Mutational analysis of an antibody Fv designed against DUF3368

Sequence of the target, DUF3368: MIVSNTTPISNFLHLNRIDILQHMFKQIHIPPAVKHEIEVSFSDHGKWRQCLKDEFFIIHDVKYPLLVRQLLLQLHPGEAEALCLCMENNAKLCLLDDKDARNAAELNKIPVTGTLGILIQAKKKEIIESVTYFMDELKNRHHFWISKSMYKKVLIISGEN

Starting Fv, with its heavy (H:) and light (L:) chains each numbered sequentially: VH: EVQLVQSGAEVKKPGESLKISCKGSGYTFTKYYIGWVRQMPGKGLEWMGIIDIKYNAPRYSPSFQGQVTISADKSISTAYLQWSSLKASDTAMYYCARYDPRIRAYDFWGQGTLVTVSS VL: DIVMTQSPDSLAVSLGERATINCKSSQSLYYSGYEVNFLAWYQQKPGQPPKLLIYWASIRYSGVPDRFSGSGSGTDFTLTISSLQAEDVAVYYCQQSYEEPQTFGQGTKVEIK

Here is the predicted structure of the unmutated complex.
Amino acid sequence: MIVSNTTPISNFLHLNRIDILQHMFKQIHIPPAVKHEIEVSFSDHGKWRQCLKDEFFIIHDVKYPLLVRQLLLQLHPGEAEALCLCMENNAKLCLLDDKDARNAAELNKIPVTGTLGILIQAKKKEIIESVTYFMDELKNRHHFWISKSMYKKVLIISGEN
Amino acid sequence: EVQLVQSGAEVKKPGESLKISCKGSGYTFTKYYIGWVRQMPGKGLEWMGIIDIKYNAPRYSPSFQGQVTISADKSISTAYLQWSSLKASDTAMYYCARYDPRIRAYDFWGQGTLVTVSS
Amino acid sequence: DIVMTQSPDSLAVSLGERATINCKSSQSLYYSGYEVNFLAWYQQKPGQPPKLLIYWASIRYSGVPDRFSGSGSGTDFTLTISSLQAEDVAVYYCQQSYEEPQTFGQGTKVEIK
Repeated sequence: MIVSNTTPISNFLHLNRIDILQHMFKQIHIPPAVKHEIEVSFSDHGKWRQCLKDEFFIIHDVKYPLLVRQLLLQLHPGEAEALCLCMENNAKLCLLDDKDARNAAELNKIPVTGTLGILIQAKKKEIIESVTYFMDELKNRHHFWISKSMYKKVLIISGEN
Repeated sequence: EVQLVQSGAEVKKPGESLKISCKGSGYTFTKYYIGWVRQMPGKGLEWMGIIDIKYNAPRYSPSFQGQVTISADKSISTAYLQWSSLKASDTAMYYCARYDPRIRAYDFWGQGTLVTVSS
Repeated sequence: DIVMTQSPDSLAVSLGERATINCKSSQSLYYSGYEVNFLAWYQQKPGQPPKLLIYWASIRYSGVPDRFSGSGSGTDFTLTISSLQAEDVAVYYCQQSYEEPQTFGQGTKVEIK
């Protein structure tokens, strides 16, 4: 079971490259808060609507209100619900970009990757030719924050230095 | 110390444009929303709309849709409310408030901006 | 749209006595996902911006005195001031954040008798 927060999905919608997620994953499970957050900007987006219809994105309710309320002490609703789904279902992977959410996942032994990790793997699988192009698009046009040290690290890992 | 500081009072004529500001400090601006609330003289609170700062996504009450624009500039931690053409009926106090999406409530409020629109 | 109706519109209470304000929503504010009600209470003192008192119908916001309490569920909610102080003279608003547009009650003015 692959669970995602809002930011990784929104990034690939902004890039108009949701196909990258479809090549990487069979299905992605999202909680109600994540669906709501995405639909603030993308409710009428054709690829978003098609992915819902095709069940590429599966809406999955959280089961344990007390657990999600505890996670809400530190995390925003999408992140709290995503981690709750991960713990409830022993998720194989959680797609998270926020540092606090990633740290919470690690403390609970939940495997994580983010937007940049997906891009690195997509290049390795020859789905894309360049990680740099997409990092620059996200940074410069879509306001996705990437630290200088992380940018350099990704270039080294992907062989684009 | 979380603070929301609004731009000063405005006296305008009908048909003029106006952009008022709300600057947040003492917190991570992109982790919260900014809402705008109107209070007409002697009246209660009216929800105008909200902006999700992280996704730059404004949403409006149907009563205000098309009449105002809500926007933000993340680089200076500032949200805006603007009119392209003011009416006398826009005379009111305008508050910005920080919305915490975790609890779904407005936990810090600006001091308000009084807008007076008269001939 | 969810209509929020407060009662009474105004009330006068002696110092140290209990003040009770009711708020009714036109539909349930209960969210089963968190098992909470998305209902908040605000205080607006004369010449000041509103201030958050209660969220999730019953949780006091940080720094709010213990004399303020919220209760209720679904469509019926209550704000109680157990022992009214002089500084509690204000207008009190309930507000739903269950759905958009978010809406406020019309307000209840509390005065010293």

All structures and binding outcomes described here were predicted by computation, and none was measured in an assay.

(1) The first mutant combined H:p.Lys31Tyr with L:p.Ser32Asn and was predicted to bind more weakly than the starting design, which served as the reference. In CDR-H1, H:Lys31 had formed salt bridges with target Asp98 and Asp100, along with packing and a backbone hydrogen bond to target His76. L:Ser32 in CDR-L1 had only grazed target Pro65. The mutant could not be placed reliably. Loss of the positive charge beside the aspartates was a plausible cause, although neither mutation was tested alone.

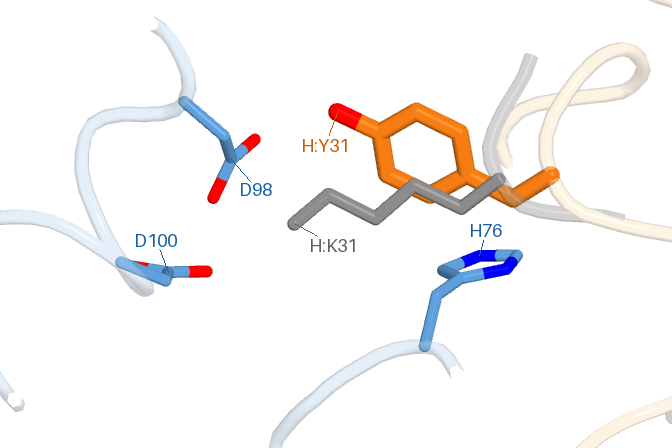
H:p.Lys31Tyr near target His76, Asp98 and Asp100, with the old side chain in gray, the new one in orange and target residues in blue. In every panel, a dashed line is a polar contact in that particular model; the description keeps to bonds found in a majority of the models.

(2) With H:p.Lys54Leu and H:p.Tyr55Ser, both in CDR-H2, the modelled interaction became weaker. H:Tyr55 had rested against target Thr6 and hydrogen-bonded to Thr7, while H:Lys54 had marginal contact with target Thr7 and Glu79. No dependable binding mode emerged. Serine may have been too short to replace the tyrosine, and leucine offered nothing polar to these neighbours.

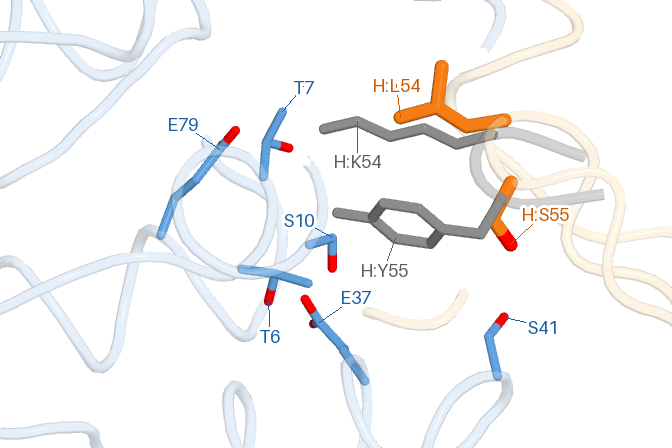
H:p.Lys54Leu and H:p.Tyr55Ser near target Thr6, Thr7 and Glu79.

(3) Pairing H:p.Tyr55Val with H:p.Pro101Leu had a negative predicted effect. Valine lacked the ring and hydroxyl of the tyrosine beside target Thr6 and Thr7. Leucine replaced a conformationally restricted CDR-H3 residue that had lain against target His76 and Pro77. Either change could have contributed, and the mutant's position was too uncertain to distinguish them.

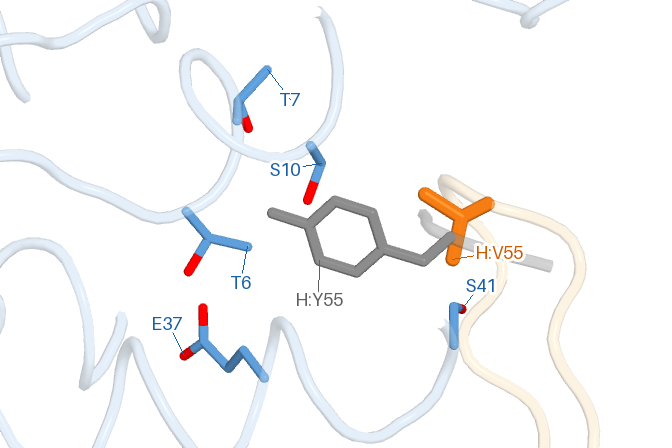
H:p.Tyr55Val near target Thr6, Thr7, Glu37 and Ser41.

(4) H:p.Arg102Asn together with L:p.Tyr34Asp was predicted to weaken binding greatly. In CDR-H3, H:Arg102 had contacted target Leu72 and Leu75 and hydrogen-bonded to the backbone of Leu73. In CDR-L1, L:Tyr34 had nestled against the helical target residues Val68, Leu72 and Glu81, with a hydrogen bond to Glu81 and a backbone hydrogen bond to Arg69. No reliable complex was obtained. Both replacements were much shorter, and the aspartate would probably have been repelled by target Glu81.

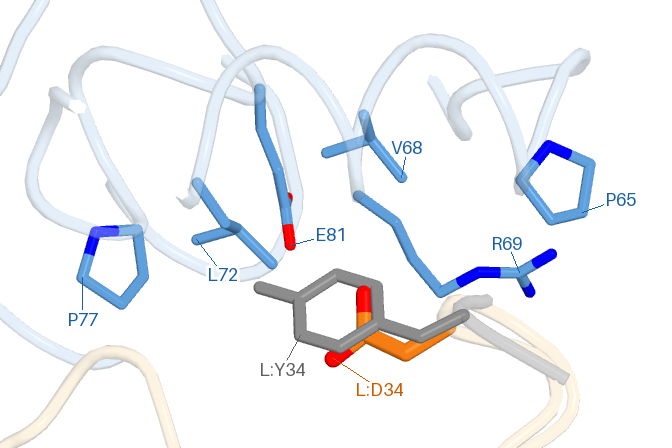
L:p.Tyr34Asp, overlaid on the reference pose, near target Val68, Arg69, Leu72 and Glu81.

(5) When H:p.Arg102Gln accompanied L:p.Tyr34Asp, the modelled interaction was again much weaker, and no placement was convincing. Glutamine was longer than asparagine but still lacked arginine's reach and charge near target Leu73. The shared aspartate, which removed the aromatic ring beside target Val68 and Leu72, could have masked any difference between the two amides.

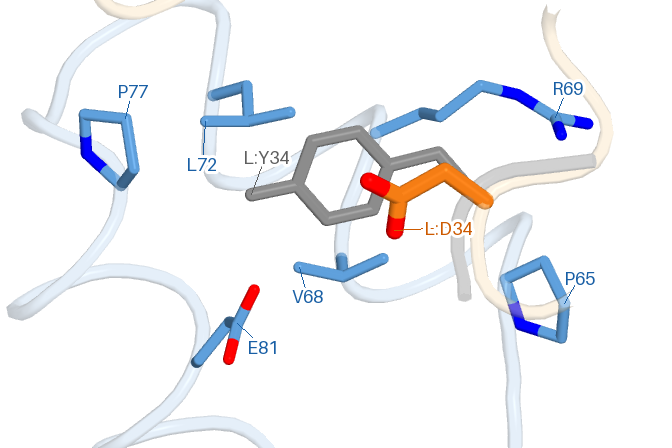
L:p.Tyr34Asp from the fifth mutant, overlaid on the reference pose, near target Val68, Leu72 and Glu81.

(6) The single mutation L:p.Gly33Arg was predicted to strengthen binding. The CDR-L1 glycine had only skimmed target Val62, Pro65 and Val68. Arginine lay against target Pro32 and Val62 and formed a salt bridge with the loop residue Asp61. Its long side chain apparently filled unused space while delivering a positive charge to an acidic partner. This mutant became the reference.

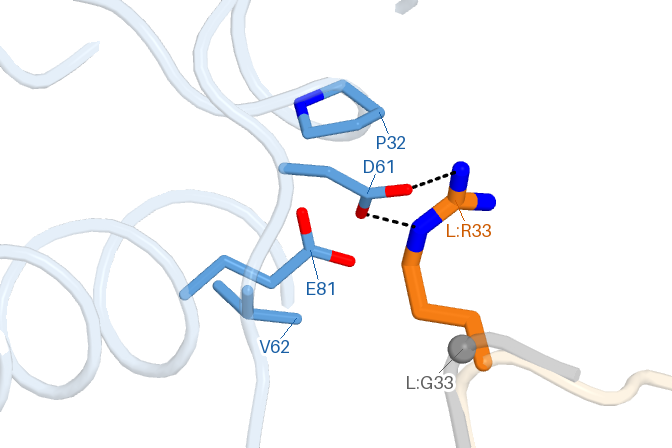
L:p.Gly33Arg near target Pro32, Asp61, Val62 and Glu81.

(7) For H:p.Arg102Glu, the predicted effect was strongly negative. Arginine had hydrogen-bonded to the backbone of target Leu73, where a helix gives way to a loop, whereas the mutant had no well-defined binding mode. Exposed carbonyls at the end of a helix generally favour donors and positive charge, and glutamate supplied neither. This mutant isolated the importance of H:Arg102.

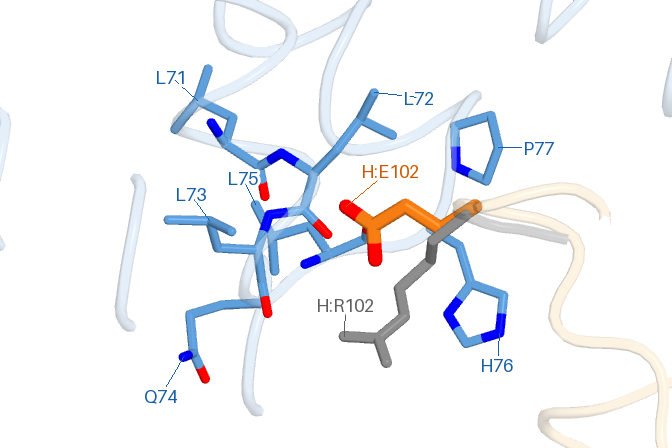
H:p.Arg102Glu, overlaid on the reference pose, near target Leu72, Leu73, Leu75 and His76.

(8) Introducing H:p.Tyr33Ser and L:p.Glu35Ala made the modelled interaction stronger. H:33 in CDR-H1 had no persistent target contact as either residue. In CDR-L1, L:Glu35 had leaned on target Pro65, whereas L:Ala35 formed a backbone hydrogen bond with target Arg69. L:Tyr34 lost its own backbone bond to Arg69, L:Val36 gained contact with that arginine, and H:Tyr55 exchanged target Thr6 for Val40. The smaller side chains may have let the loops settle differently, but neither mutation could be credited alone. Both were carried into the reference.

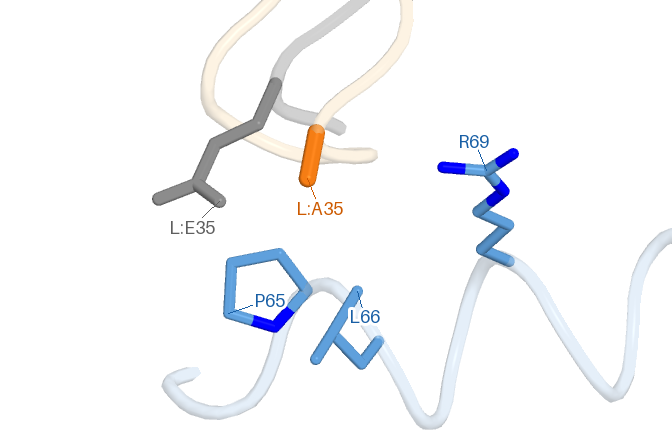
L:p.Glu35Ala near target Pro65, Leu66 and Arg69.

(9) H:p.Arg102Lys left the modelled interaction far weaker. Lysine lay along target Gln74, Leu75 and His76 but did not retain the hydrogen bond to the Leu73 backbone. Positive charge was therefore insufficient, which suggested that the site depended on the reach and hydrogen-bonding geometry of arginine's guanidinium group.

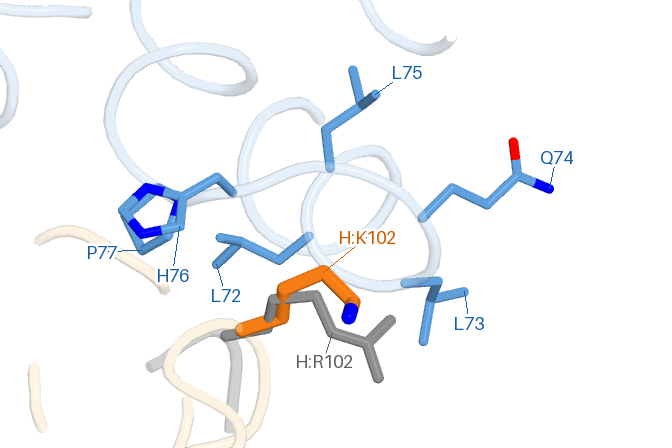
H:p.Arg102Lys near target Leu73, Gln74, Leu75 and His76.

(10) The combination of H:p.Tyr55Arg and H:p.Arg102Met had a large negative predicted effect and gave no trustworthy placement. Methionine might have matched arginine's nonpolar contact with target Leu75, but its side chain could not donate a hydrogen bond to Leu73. At H:55, a flexible, charged residue replaced the ring that had covered hydrophobic target Val40, possibly adding to the loss.

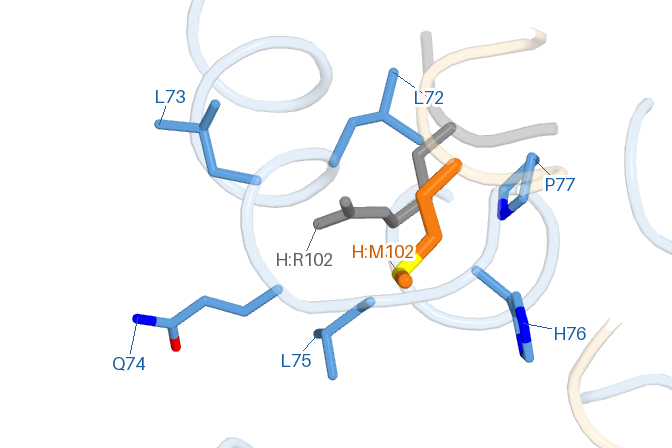
H:p.Arg102Met near target Leu72, Leu73, Leu75 and His76.

(11) A mutant carrying H:p.Pro101Tyr and L:p.Tyr34Ser was predicted to bind much more weakly. H:Pro101 had sat against target His76, and L:Tyr34 against target Val68, Leu72 and Glu81. The new complex was poorly defined. Serine kept a hydroxyl but probably could neither cover the hydrophobic patch nor reach Glu81, while replacing the proline may have reshaped CDR-H3.

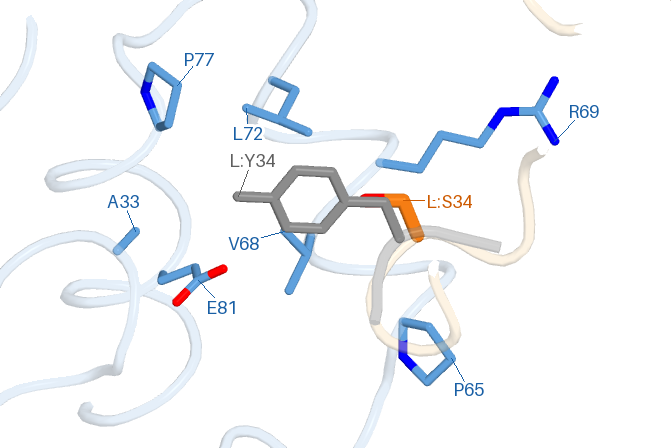
L:p.Tyr34Ser near target Val68, Leu72 and Glu81.

(12) L:p.Tyr34Arg with L:p.Val36Ala, both in CDR-L1, sharply weakened the modelled interaction, and the Fv could not be positioned with confidence. Arginine could in principle have paired with target Glu81, but it lacked the aromatic surface that had met Val68 and Leu72. Alanine also trimmed the side chain adjoining target Arg69, so the loss could not be assigned to L:34 alone.

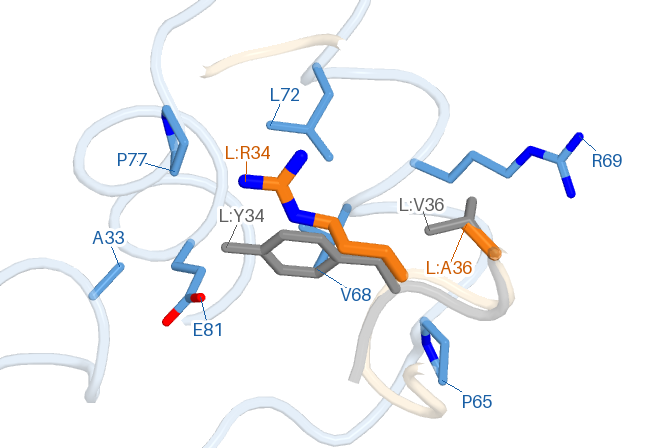
L:p.Tyr34Arg and L:p.Val36Ala, overlaid on the reference pose, near target Val68, Arg69, Leu72 and Glu81.

(13) The predicted effect of H:p.Ala57Ser with L:p.Phe38Tyr was positive. H:57 in CDR-H2 only brushed target Val40 before and after, and L:38 in CDR-L1 made no lasting target contact in either form. Elsewhere, L:Arg33 gained a salt bridge with target Glu81 and lost contact with Val62. The added hydroxyls may have acted indirectly, since contacts at the mutated positions did not explain the result. Both mutations entered the reference.

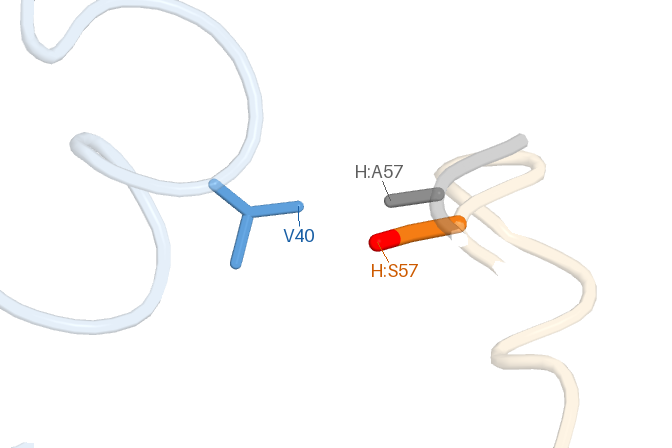
H:p.Ala57Ser near target Val40.

(14) On its own, H:p.Arg102Asn was predicted to weaken binding severely. The arginine had contacted target Leu75 and His76 while bonding to the Leu73 backbone, and no credible binding mode was found without it. Asparagine could donate hydrogen bonds but was presumably too short, as well as uncharged. Here the loss occurred with L:Tyr34 intact.

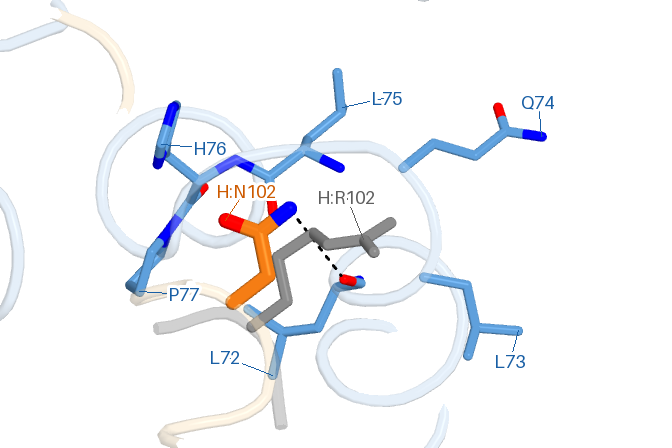
H:p.Arg102Asn near target Leu73, Leu75 and His76.

(15) Combining L:p.Arg33Leu with the reversion L:p.Tyr38Phe gave a weaker modelled interaction. Leucine kept the contact with target Pro32 and added Val62, but the salt bridges to Asp61 and Glu81 disappeared. L:38 still had no stable target contact. H:Tyr55 switched from target Val40 to Thr6, H:Pro101 regained target Pro77, and L:Tyr34 recovered its backbone bond to target Arg69. These shifts seemingly failed to offset the lost charge pairing, although the reversion may also have contributed.

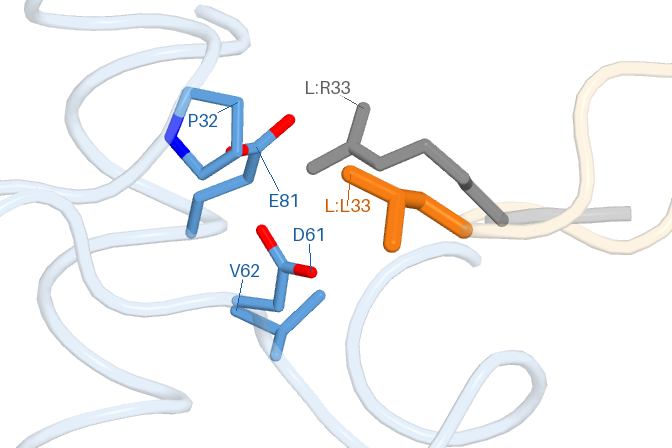
L:p.Arg33Leu near target Pro32, Asp61, Val62 and Glu81.

(16) With H:p.Tyr55Gly and L:p.Ala35Thr, the predicted effect was markedly negative. Glycine abandoned the contact that tyrosine had made with target Val40. Threonine preserved the backbone hydrogen bond to target Arg69 and added contact with Pro65. Loss of the aromatic side chain was the likelier cause, but a penalty from the branched threonine could not be excluded.

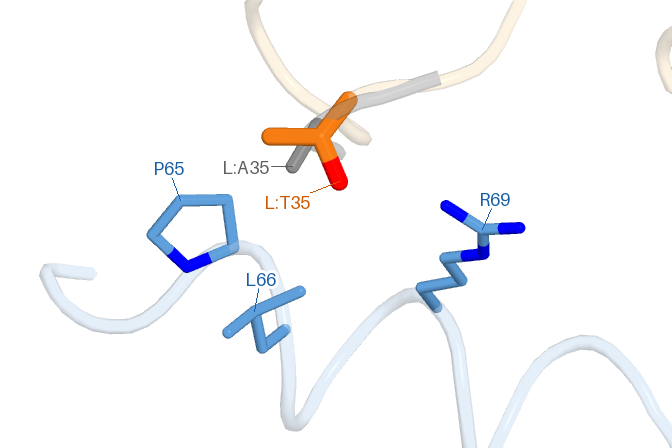
L:p.Ala35Thr near target Pro65, Leu66 and Arg69.

The best design overall was mutant 13, which carried H:p.Tyr33Ser, H:p.Ala57Ser, L:p.Gly33Arg, L:p.Glu35Ala and L:p.Phe38Tyr. It was predicted to bind much more strongly than the starting Fv, with moderate confidence in the modelled interface.

Final sequence: VH: EVQLVQSGAEVKKPGESLKISCKGSGYTFTKYSIGWVRQMPGKGLEWMGIIDIKYNSPRYSPSFQGQVTISADKSISTAYLQWSSLKASDTAMYYCARYDPRIRAYDFWGQGTLVTVSS VL: DIVMTQSPDSLAVSLGERATINCKSSQSLYYSRYAVNYLAWYQQKPGQPPKLLIYWASIRYSGVPDRFSGSGSGTDFTLTISSLQAEDVAVYYCQQSYEEPQTFGQGTKVEIK

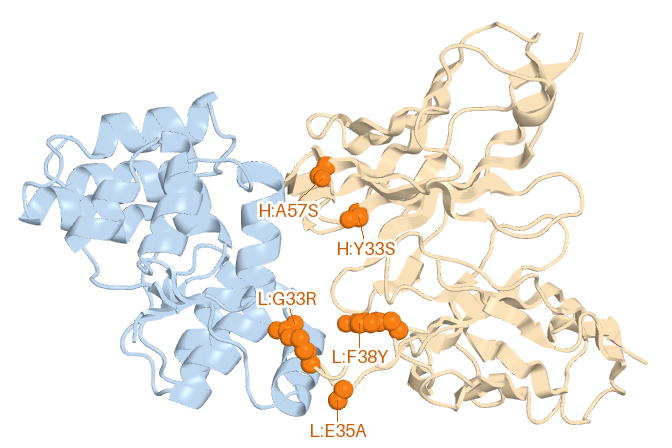
The whole final complex, with the target in pale blue, the Fv in pale orange and side chains that differed from the start as orange spheres.

Taken together, the predictions favoured a binder that gripped the target surface from Val68 to His76 and placed positive charges against the surrounding acidic residues. Single mutations gave the clearest support to arginine at H:102, which bonded to the target Leu73 backbone, and at L:33, which finally paired with target Asp61 and Glu81. Evidence from double mutants favoured tyrosine at L:34 for target Val68, Leu72 and Glu81, tyrosine at H:55 for Val40, proline at H:101 for His76, and lysine at H:31 for Asp98 and Asp100. Target Arg69 was met by the backbone of a small residue, L:Ala35, and by the nonpolar surfaces of L:Val36 and CDR-L2 residue L:Trp56. H:Lys54 added a hydrogen bond to target Thr7.

The predictions disfavoured every tested replacement of H:Arg102, even lysine. Less directly, they argued against removing the aromatic rings at L:34 and H:55, replacing H:Pro101, or exchanging the positive charges at H:31 and L:33 for neutral side chains.